Designing a minibinder against an HD domain-containing protein

The binder covers a patch of helices and loops on an HD domain-containing protein from Bacillota, with aromatic rings among polar and charged side chains. Every structure and outcome here comes from computation, and none from an assay.

Target sequence: MVSSALLLQDMAVYNAPDVRRVNHALKVYGFACMLGKSENLPEKEQLTLEFAAALHDIGIHAAEQKYGSSAGPYQEKEGPAIAREMLEKRGVSPEMTARVCQLIGRHHTYTNIDGQDCQLLIEADFLVNLDEDGASKETVQNVRKNIFRSTSGKTLLDALFL

Starting binder, 67 residues: SRRRRDDEEEDEKIIKEVRKFTKEEIINELQYHGVDLDDDEIKNGEYTKEELVELYRAYLRRRRRRR

Modelled complex:
Amino acid sequence: MVSSALLLQDMAVYNAPDVRRVNHALKVYGFACMLGKSENLPEKEQLTLEFAAALHDIGIHAAEQKYGSSAGPYQEKEGPAIAREMLEKRGVSPEMTARVCQLIGRHHTYTNIDGQDCQLLIEADFLVNLDEDGASKETVQNVRKNIFRSTSGKTLLDALFL
Amino acid sequence: SRRRRDDEEEDEKIIKEVRKFTKEEIINELQYHGVDLDDDEIKNGEYTKEELVELYRAYLRRRRRRR
Repeated sequence: MVSSALLLQDMAVYNAPDVRRVNHALKVYGFACMLGKSENLPEKEQLTLEFAAALHDIGIHAAEQKYGSSAGPYQEKEGPAIAREMLEKRGVSPEMTARVCQLIGRHHTYTNIDGQDCQLLIEADFLVNLDEDGASKETVQNVRKNIFRSTSGKTLLDALFL
Repeated sequence: SRRRRDDEEEDEKIIKEVRKFTKEEIINELQYHGVDLDDDEIKNGEYTKEELVELYRAYLRRRRRRR
């Protein structure tokens, strides 16, 4: 069975020598694990969320190379194909691979968030990004209002930032 | 000044890229940066692209002042 640890290792090797990018993904992965368990995701959805968190930023360097920018639309365009190759090489099922790629291709899309796995991935990513970007309390409050929906995500956001 | 002129040039490069995005994509970028948007206007499609671009320009100016 493929483990999240093996995919995290693959992600780290792919992003080398960008240690900052690797550490960001590890932090998002940790929050995604917390949120999924706290929201009682079924085991299959939990694993899907974990895999997506490990690989969610895998398109950043390709986007920077192709477009000179890693803005959300570019990341969402470039990430899924890279993640698909990694997941397929590890023998992840076609169904799970498709969902993980879908999550990655929408992880910067906040209108009509499709599914609890996608919602929790987005919240996990913000819990890391708000700290790394030094967000003001006003920014944190806006993100809470506009983006956060889960009870667990709001509780953690409040405790850490507010 | 040269610094102000360089800042304006960098902002305009970013704005040129932002103009390539759809309205929904610009809304997503603004929300990513924590810009407060009116939920009813989003839902009803009431923002124009130029309004969204100007909100992005204002965000870039605010970001610069915090540094």

The binder's second helix, which includes positions 24 to 32, lies against target P73, H108 to T111, F126 and I147. Binder F21 rests on target A71, P73 and Y74, and the loop after the helix reaches target N142 and K145. Swaps are always in the binder, and each round is compared with the running best, initially this design.

In the model, do E to Q at position 24, E to Q at 25 and E to V at 29 tighten or loosen the complex? They loosen it greatly. Binder E24 had hydrogen-bonded to target T111, E25 lay against target P73, and E29 bonded to the backbone of target G72. The swaps remove negative charge along the helix, but the variant cannot be placed reliably, so its contacts are unknown.

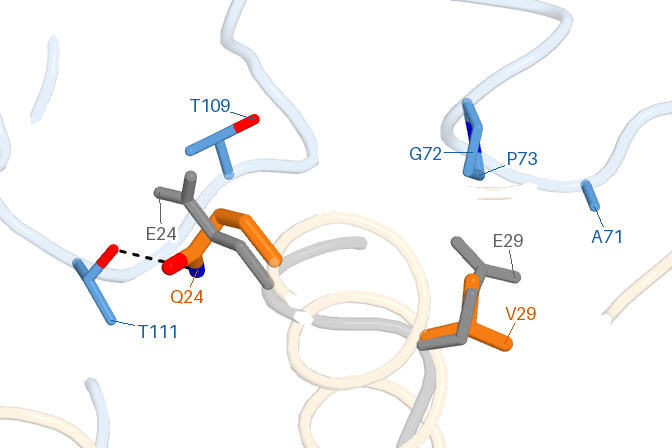
E to V at 29 and E to Q at 24 near target G72, P73 and T111, with old side chains gray, new ones orange and target residues blue. Dashes in these pictures mark polar contacts in a single prediction; the discussion ignores those that don't recur across predictions.

Is predicted binding enhanced by E to D at position 17, G to P at 34 and V to L at 35? No, it is greatly diminished. Binder E17 had hydrogen-bonded to target Y74, and the G34 backbone to target N142, while V35 only grazed the target. No dependable pose emerges. Proline lacks a backbone NH and restricts loop shape, which could disturb the N142 bond.

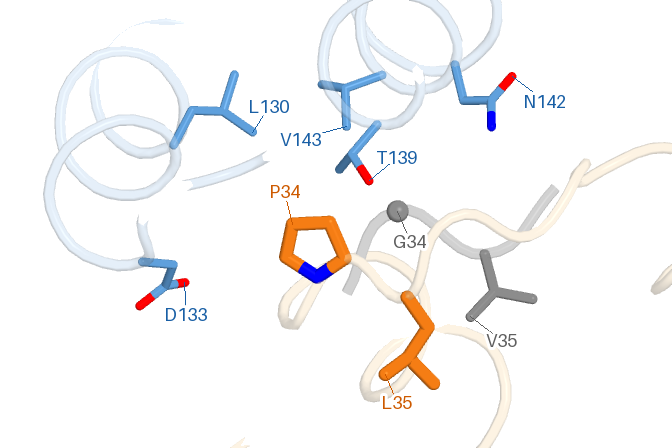
G to P at 34 and V to L at 35 near target T139, N142 and V143.

Are K to E at position 20, E to D at 25 and Y to I at 32 expected to increase affinity? No; a large decrease is expected. Binder Y32 had nestled against target H108, Y110 and F126, and isoleucine offers no broad ring for these neighbours. Aspartate also shortens the reach toward target P73. With the placement uncertain, both explanations are conjecture.

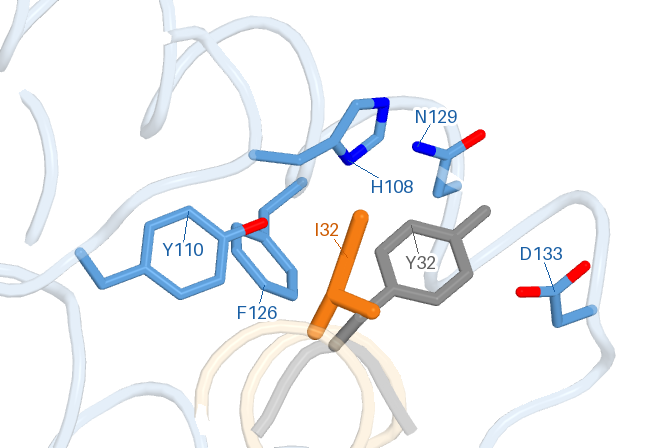
Y to I at 32 beside target H108, Y110 and F126.

Do E to N at position 24, Y to N at 32 and L to W at 37 tighten or loosen the modelled complex? They loosen it sharply. Small polar asparagine replaces both the partner of target T111 and the ring at 32, while the loop gains bulk near target K145 and N146. The model settles on no clear arrangement.

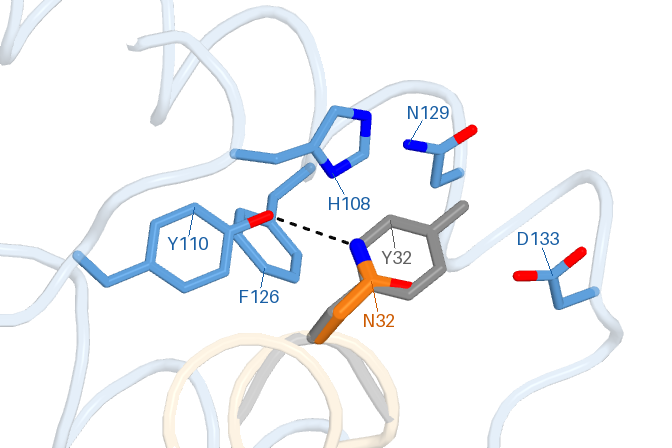
Y to N at 32 beside target H108, Y110 and F126.

Is computed binding enhanced by E to D at position 24, E to A at 25 and Q to R at 31? No, it falls steeply. Binder D24 loses hold of target T111, and A25 only brushes target P73. R31 keeps glutamine's contacts with target Y110 and I147, and Y32 gains target N129. The shortened side chains at 24 and 25 are the likelier cost.

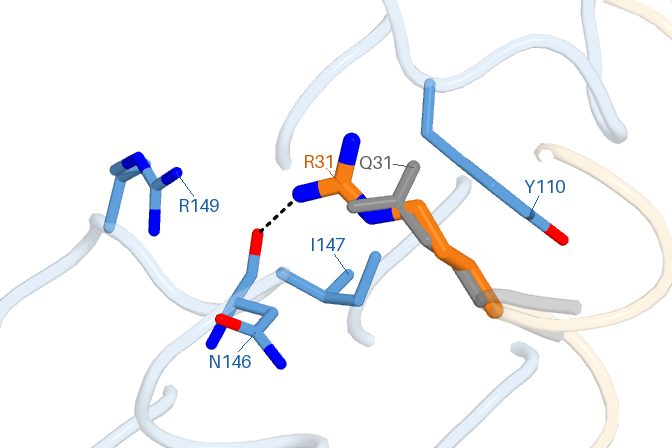
Q to R at 31 beside target Y110, N146 and I147.

Should E to L at position 24, E to G at 25 and L to I at 37 raise predicted affinity? No; a large drop is expected. Leucine's side chain cannot hydrogen-bond to target T111, and glycine leaves nothing to cover target P73 and tends to weaken helices. No trustworthy pose is available to confirm either idea.

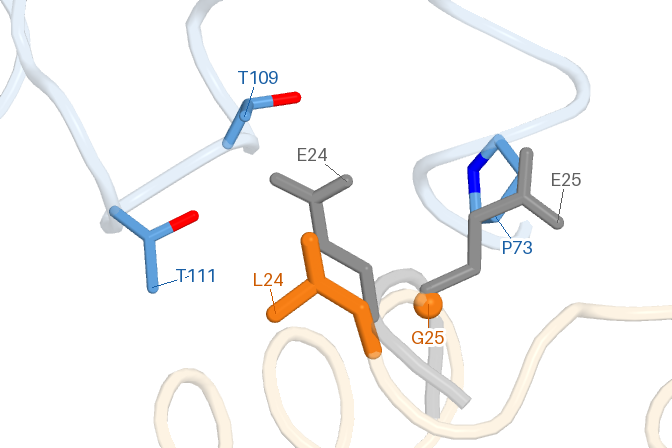
E to L at 24 and E to G at 25 near target P73, T109 and T111.

In the model, do E to F at position 24, Y to S at 32 and V to I at 35 tighten or loosen the complex? They loosen it greatly. Binder F24 loses target T111, and S32 keeps target Y110 but gives up H108 and F126. I35 stays marginal. A new hydrogen bond from binder D36 to target N146 apparently cannot compensate.

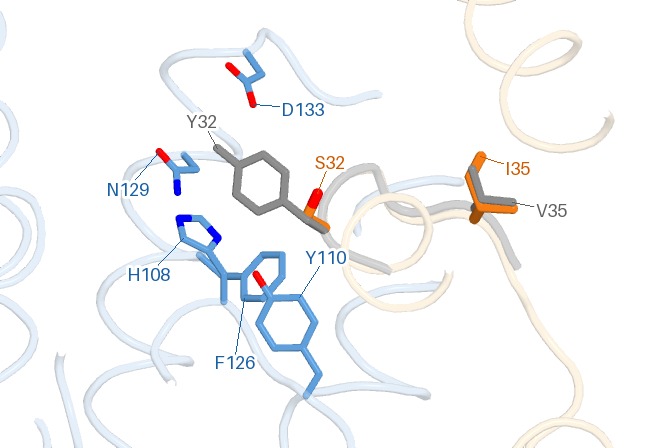
Y to S at 32 and V to I at 35, with target H108, Y110 and F126.

Is predicted binding enhanced by E to W at position 29, Q to W at 31 and D to Y at 39? No, it is diminished. Binder W29 trades target G72 and P73 for A71. W31 keeps target Y110 and trades I147 for T111 and N146, while Y39 merely skims T111. Binder Y32 again gains target N129. The large rings find partners but may fit poorly here.

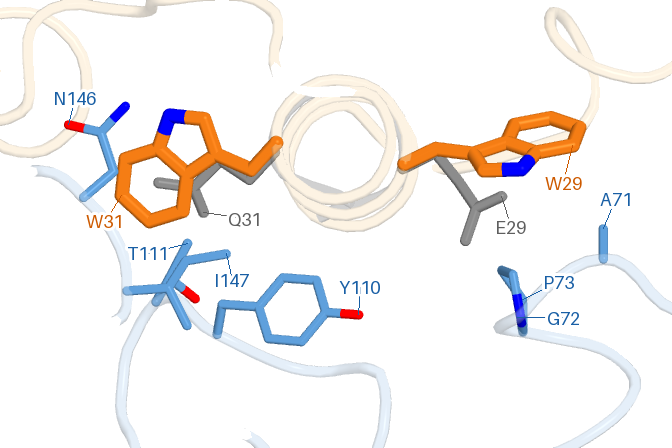
Q to W at 31 and E to W at 29 near target A71, P73, Y110 and N146.

Are E to K at position 17, F to R at 21 and Q to E at 31 expected to increase affinity? No; a large decrease is expected. The pose becomes unreliable. Binder F21 had covered target A71, P73 and Y74, and Q31 met target Y110 and I147. Placing charges on these largely nonpolar surfaces is plausibly costly, as is reversing the charge beside Y74.

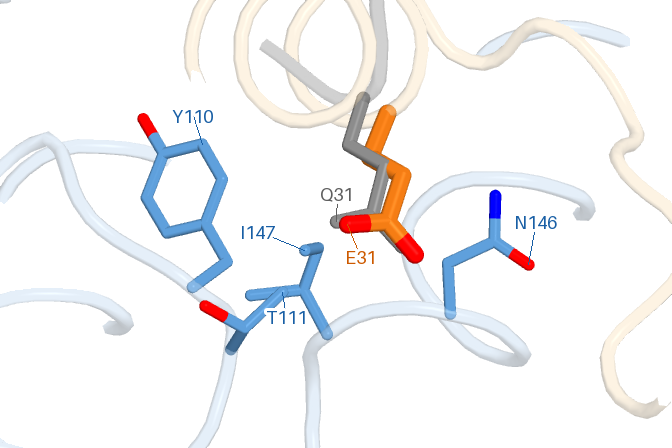
Q to E at 31 beside target Y110, N146 and I147.

Do E to R at position 24, Q to N at 31 and L to M at 37 tighten or loosen the modelled complex? They loosen it severely. Arginine reverses the charge beside target T111, and asparagine may fall short of target Y110 and I147. The binder's position is too uncertain to tell.

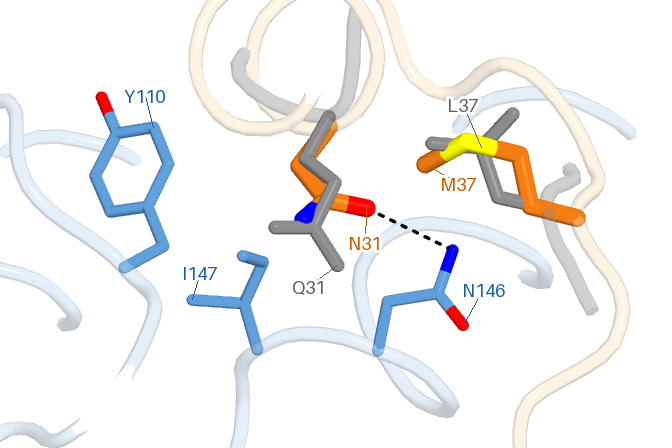
Q to N at 31 and L to M at 37 near target Y110, N146 and I147.

Is computed binding enhanced by E to R at position 17, N to W at 28 and Y to D at 32? No, it is greatly diminished. Binder N28 had fitted against target T109 and Y110, hydrogen-bonding to the Y110 backbone. Tryptophan may crowd that spot just as the ring at 32 is lost, though no credible pose shows this.

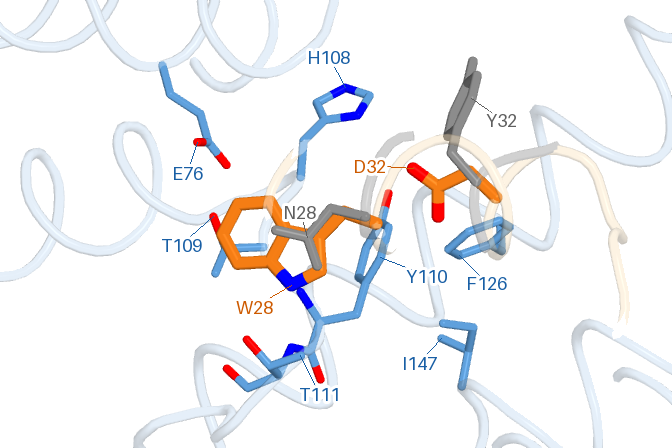
Y to D at 32 and N to W at 28, laid onto the earlier design's pose, near target H108, T109, Y110 and F126.

Should E to L at position 17, E to I at 25 and D to Q at 39 raise predicted affinity? No; a steep decline is expected. Leucine forfeits the hydrogen bond to target Y74, branched isoleucine faces target P73, and position 39 had only light contact with target N146. The binding mode is unresolved, so the starting design remains the running best.

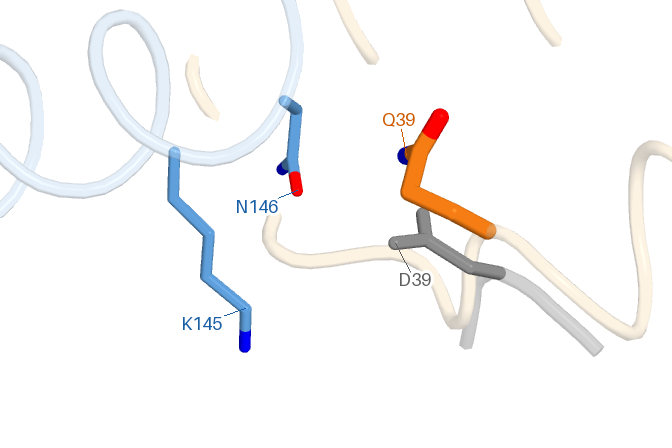
D to Q at 39 near target K145 and N146.

In the model, do Q to L at position 31, D to M at 39 and K to E at 43 tighten or loosen the complex? They tighten it. Binder L31 keeps target Y110 and shifts from I147 to N146, which M39 now also presses against. E43 makes no lasting contact. Binder Y32 gains target N129, but it did so in losing rounds too. Moderate nonpolar side chains around N146 may explain the gain, though no swap is isolated. All three carry forward into the new running best.

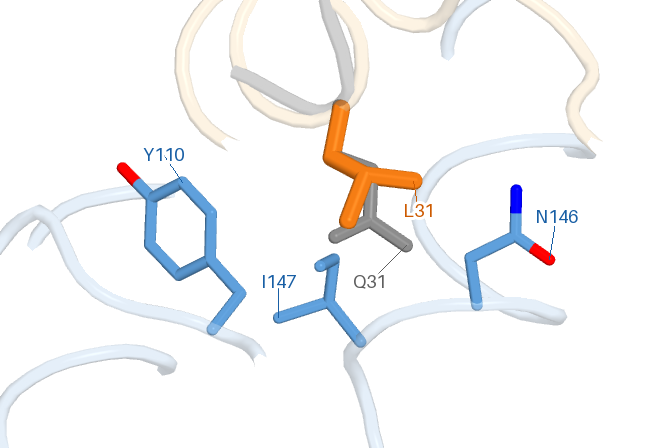
Q to L at 31 beside target Y110, N146 and I147.

Is predicted binding enhanced by I to T at position 27, E to Q at 51 and R to A at 66? No, it is essentially unaltered. Position 27 still grazes target T111, and 51 stays clear of the target. Binder A66 loses arginine's hydrogen bond to target S136 and salt bridge with E138, suggesting that these add little. The swaps are not kept.

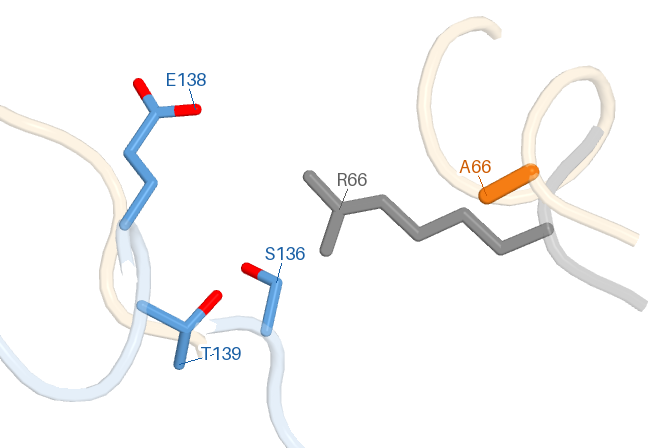
R to A at 66 near target S136, E138 and T139.

Are I to S at position 27, E to A at 29 and I to V at 42 expected to increase affinity? Yes, an increase is expected. Binder S27 withdraws from target T111, V42 still brushes it, and E43 now rests on it. A29 gives up target G72 and P73, and binder Y32 loses target H108. These mostly lost contacts do not explain the gain, although smaller side chains might let the binder settle better. This variant becomes the running best.

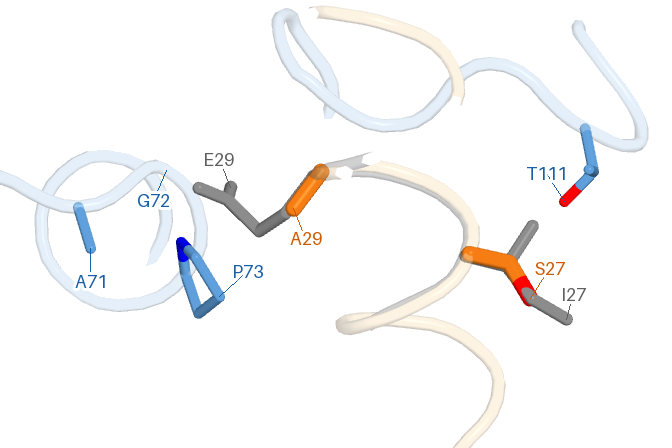
E to A at 29 and I to S at 27 near target G72, P73 and T111.

Do E to L at position 8, Y to D at 32 and E to Q at 51 tighten or loosen the modelled complex? They loosen it greatly. Binder Y32 had lain against target Y110, F126 and N129 and hydrogen-bonded to D133. D32 bonds to target H108 and Y110 but abandons the others. Elsewhere, binder F21 loses target A71, L31 gains I147 and D36 bonds to N146. Positions 8 and 51 stay off the interface, so the lost tyrosine is the likeliest cause.

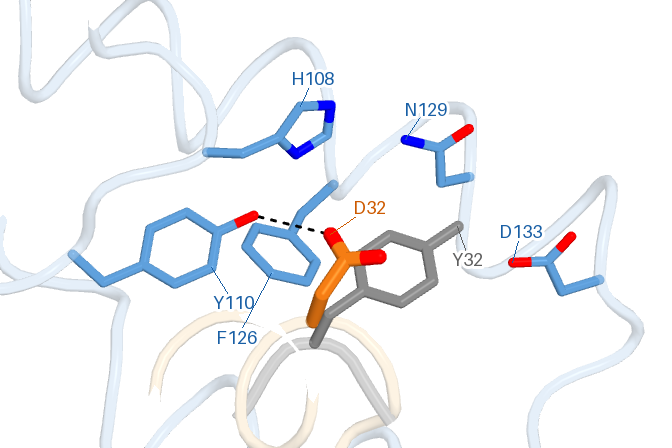
Y to D at 32 beside target H108, Y110, F126, N129 and D133.

The best design overall carries S27, A29, L31, M39, V42 and E43. It is predicted to bind far better than the start, with a confidently modelled interface.

Final binder: SRRRRDDEEEDEKIIKEVRKFTKEEISNALLYHGVDLDMDEVENGEYTKEELVELYRAYLRRRRRRR

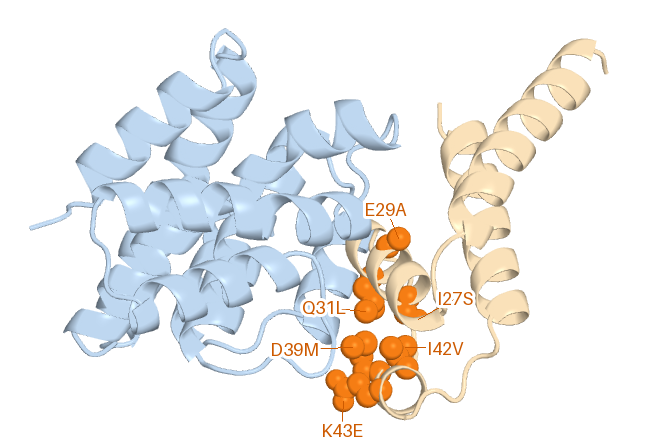
The whole final complex, with the target pale blue, the binder pale orange and side chains that differ from the start as orange spheres.

The predictions favor an aromatic core of contacts: binder Y32 against target Y110, F126 and N129, with a hydrogen bond to D133, and binder F21 over target A71, P73 and Y74. Compact, polar N28 bonds to the target Y110 backbone, and E25 covers target P73. In the binder's loop, G34 bonds to target N142 and acidic D36 pairs with target K145. Medium nonpolar side chains suit 31 and 39, around target N146, and small ones suit 27 and 29. Binder E43 rests on target T111, while the salt bridge from binder R66 to target E138 appears dispensable.

The predictions argue against removing the rings at 21 and 32, charge at 31, tryptophan at 28, 29 or 31, and proline at 34. Every variant altering binder E17, E24, E25 or L37 also fared much worse. Because swaps always came in groups, these preferences remain inferences.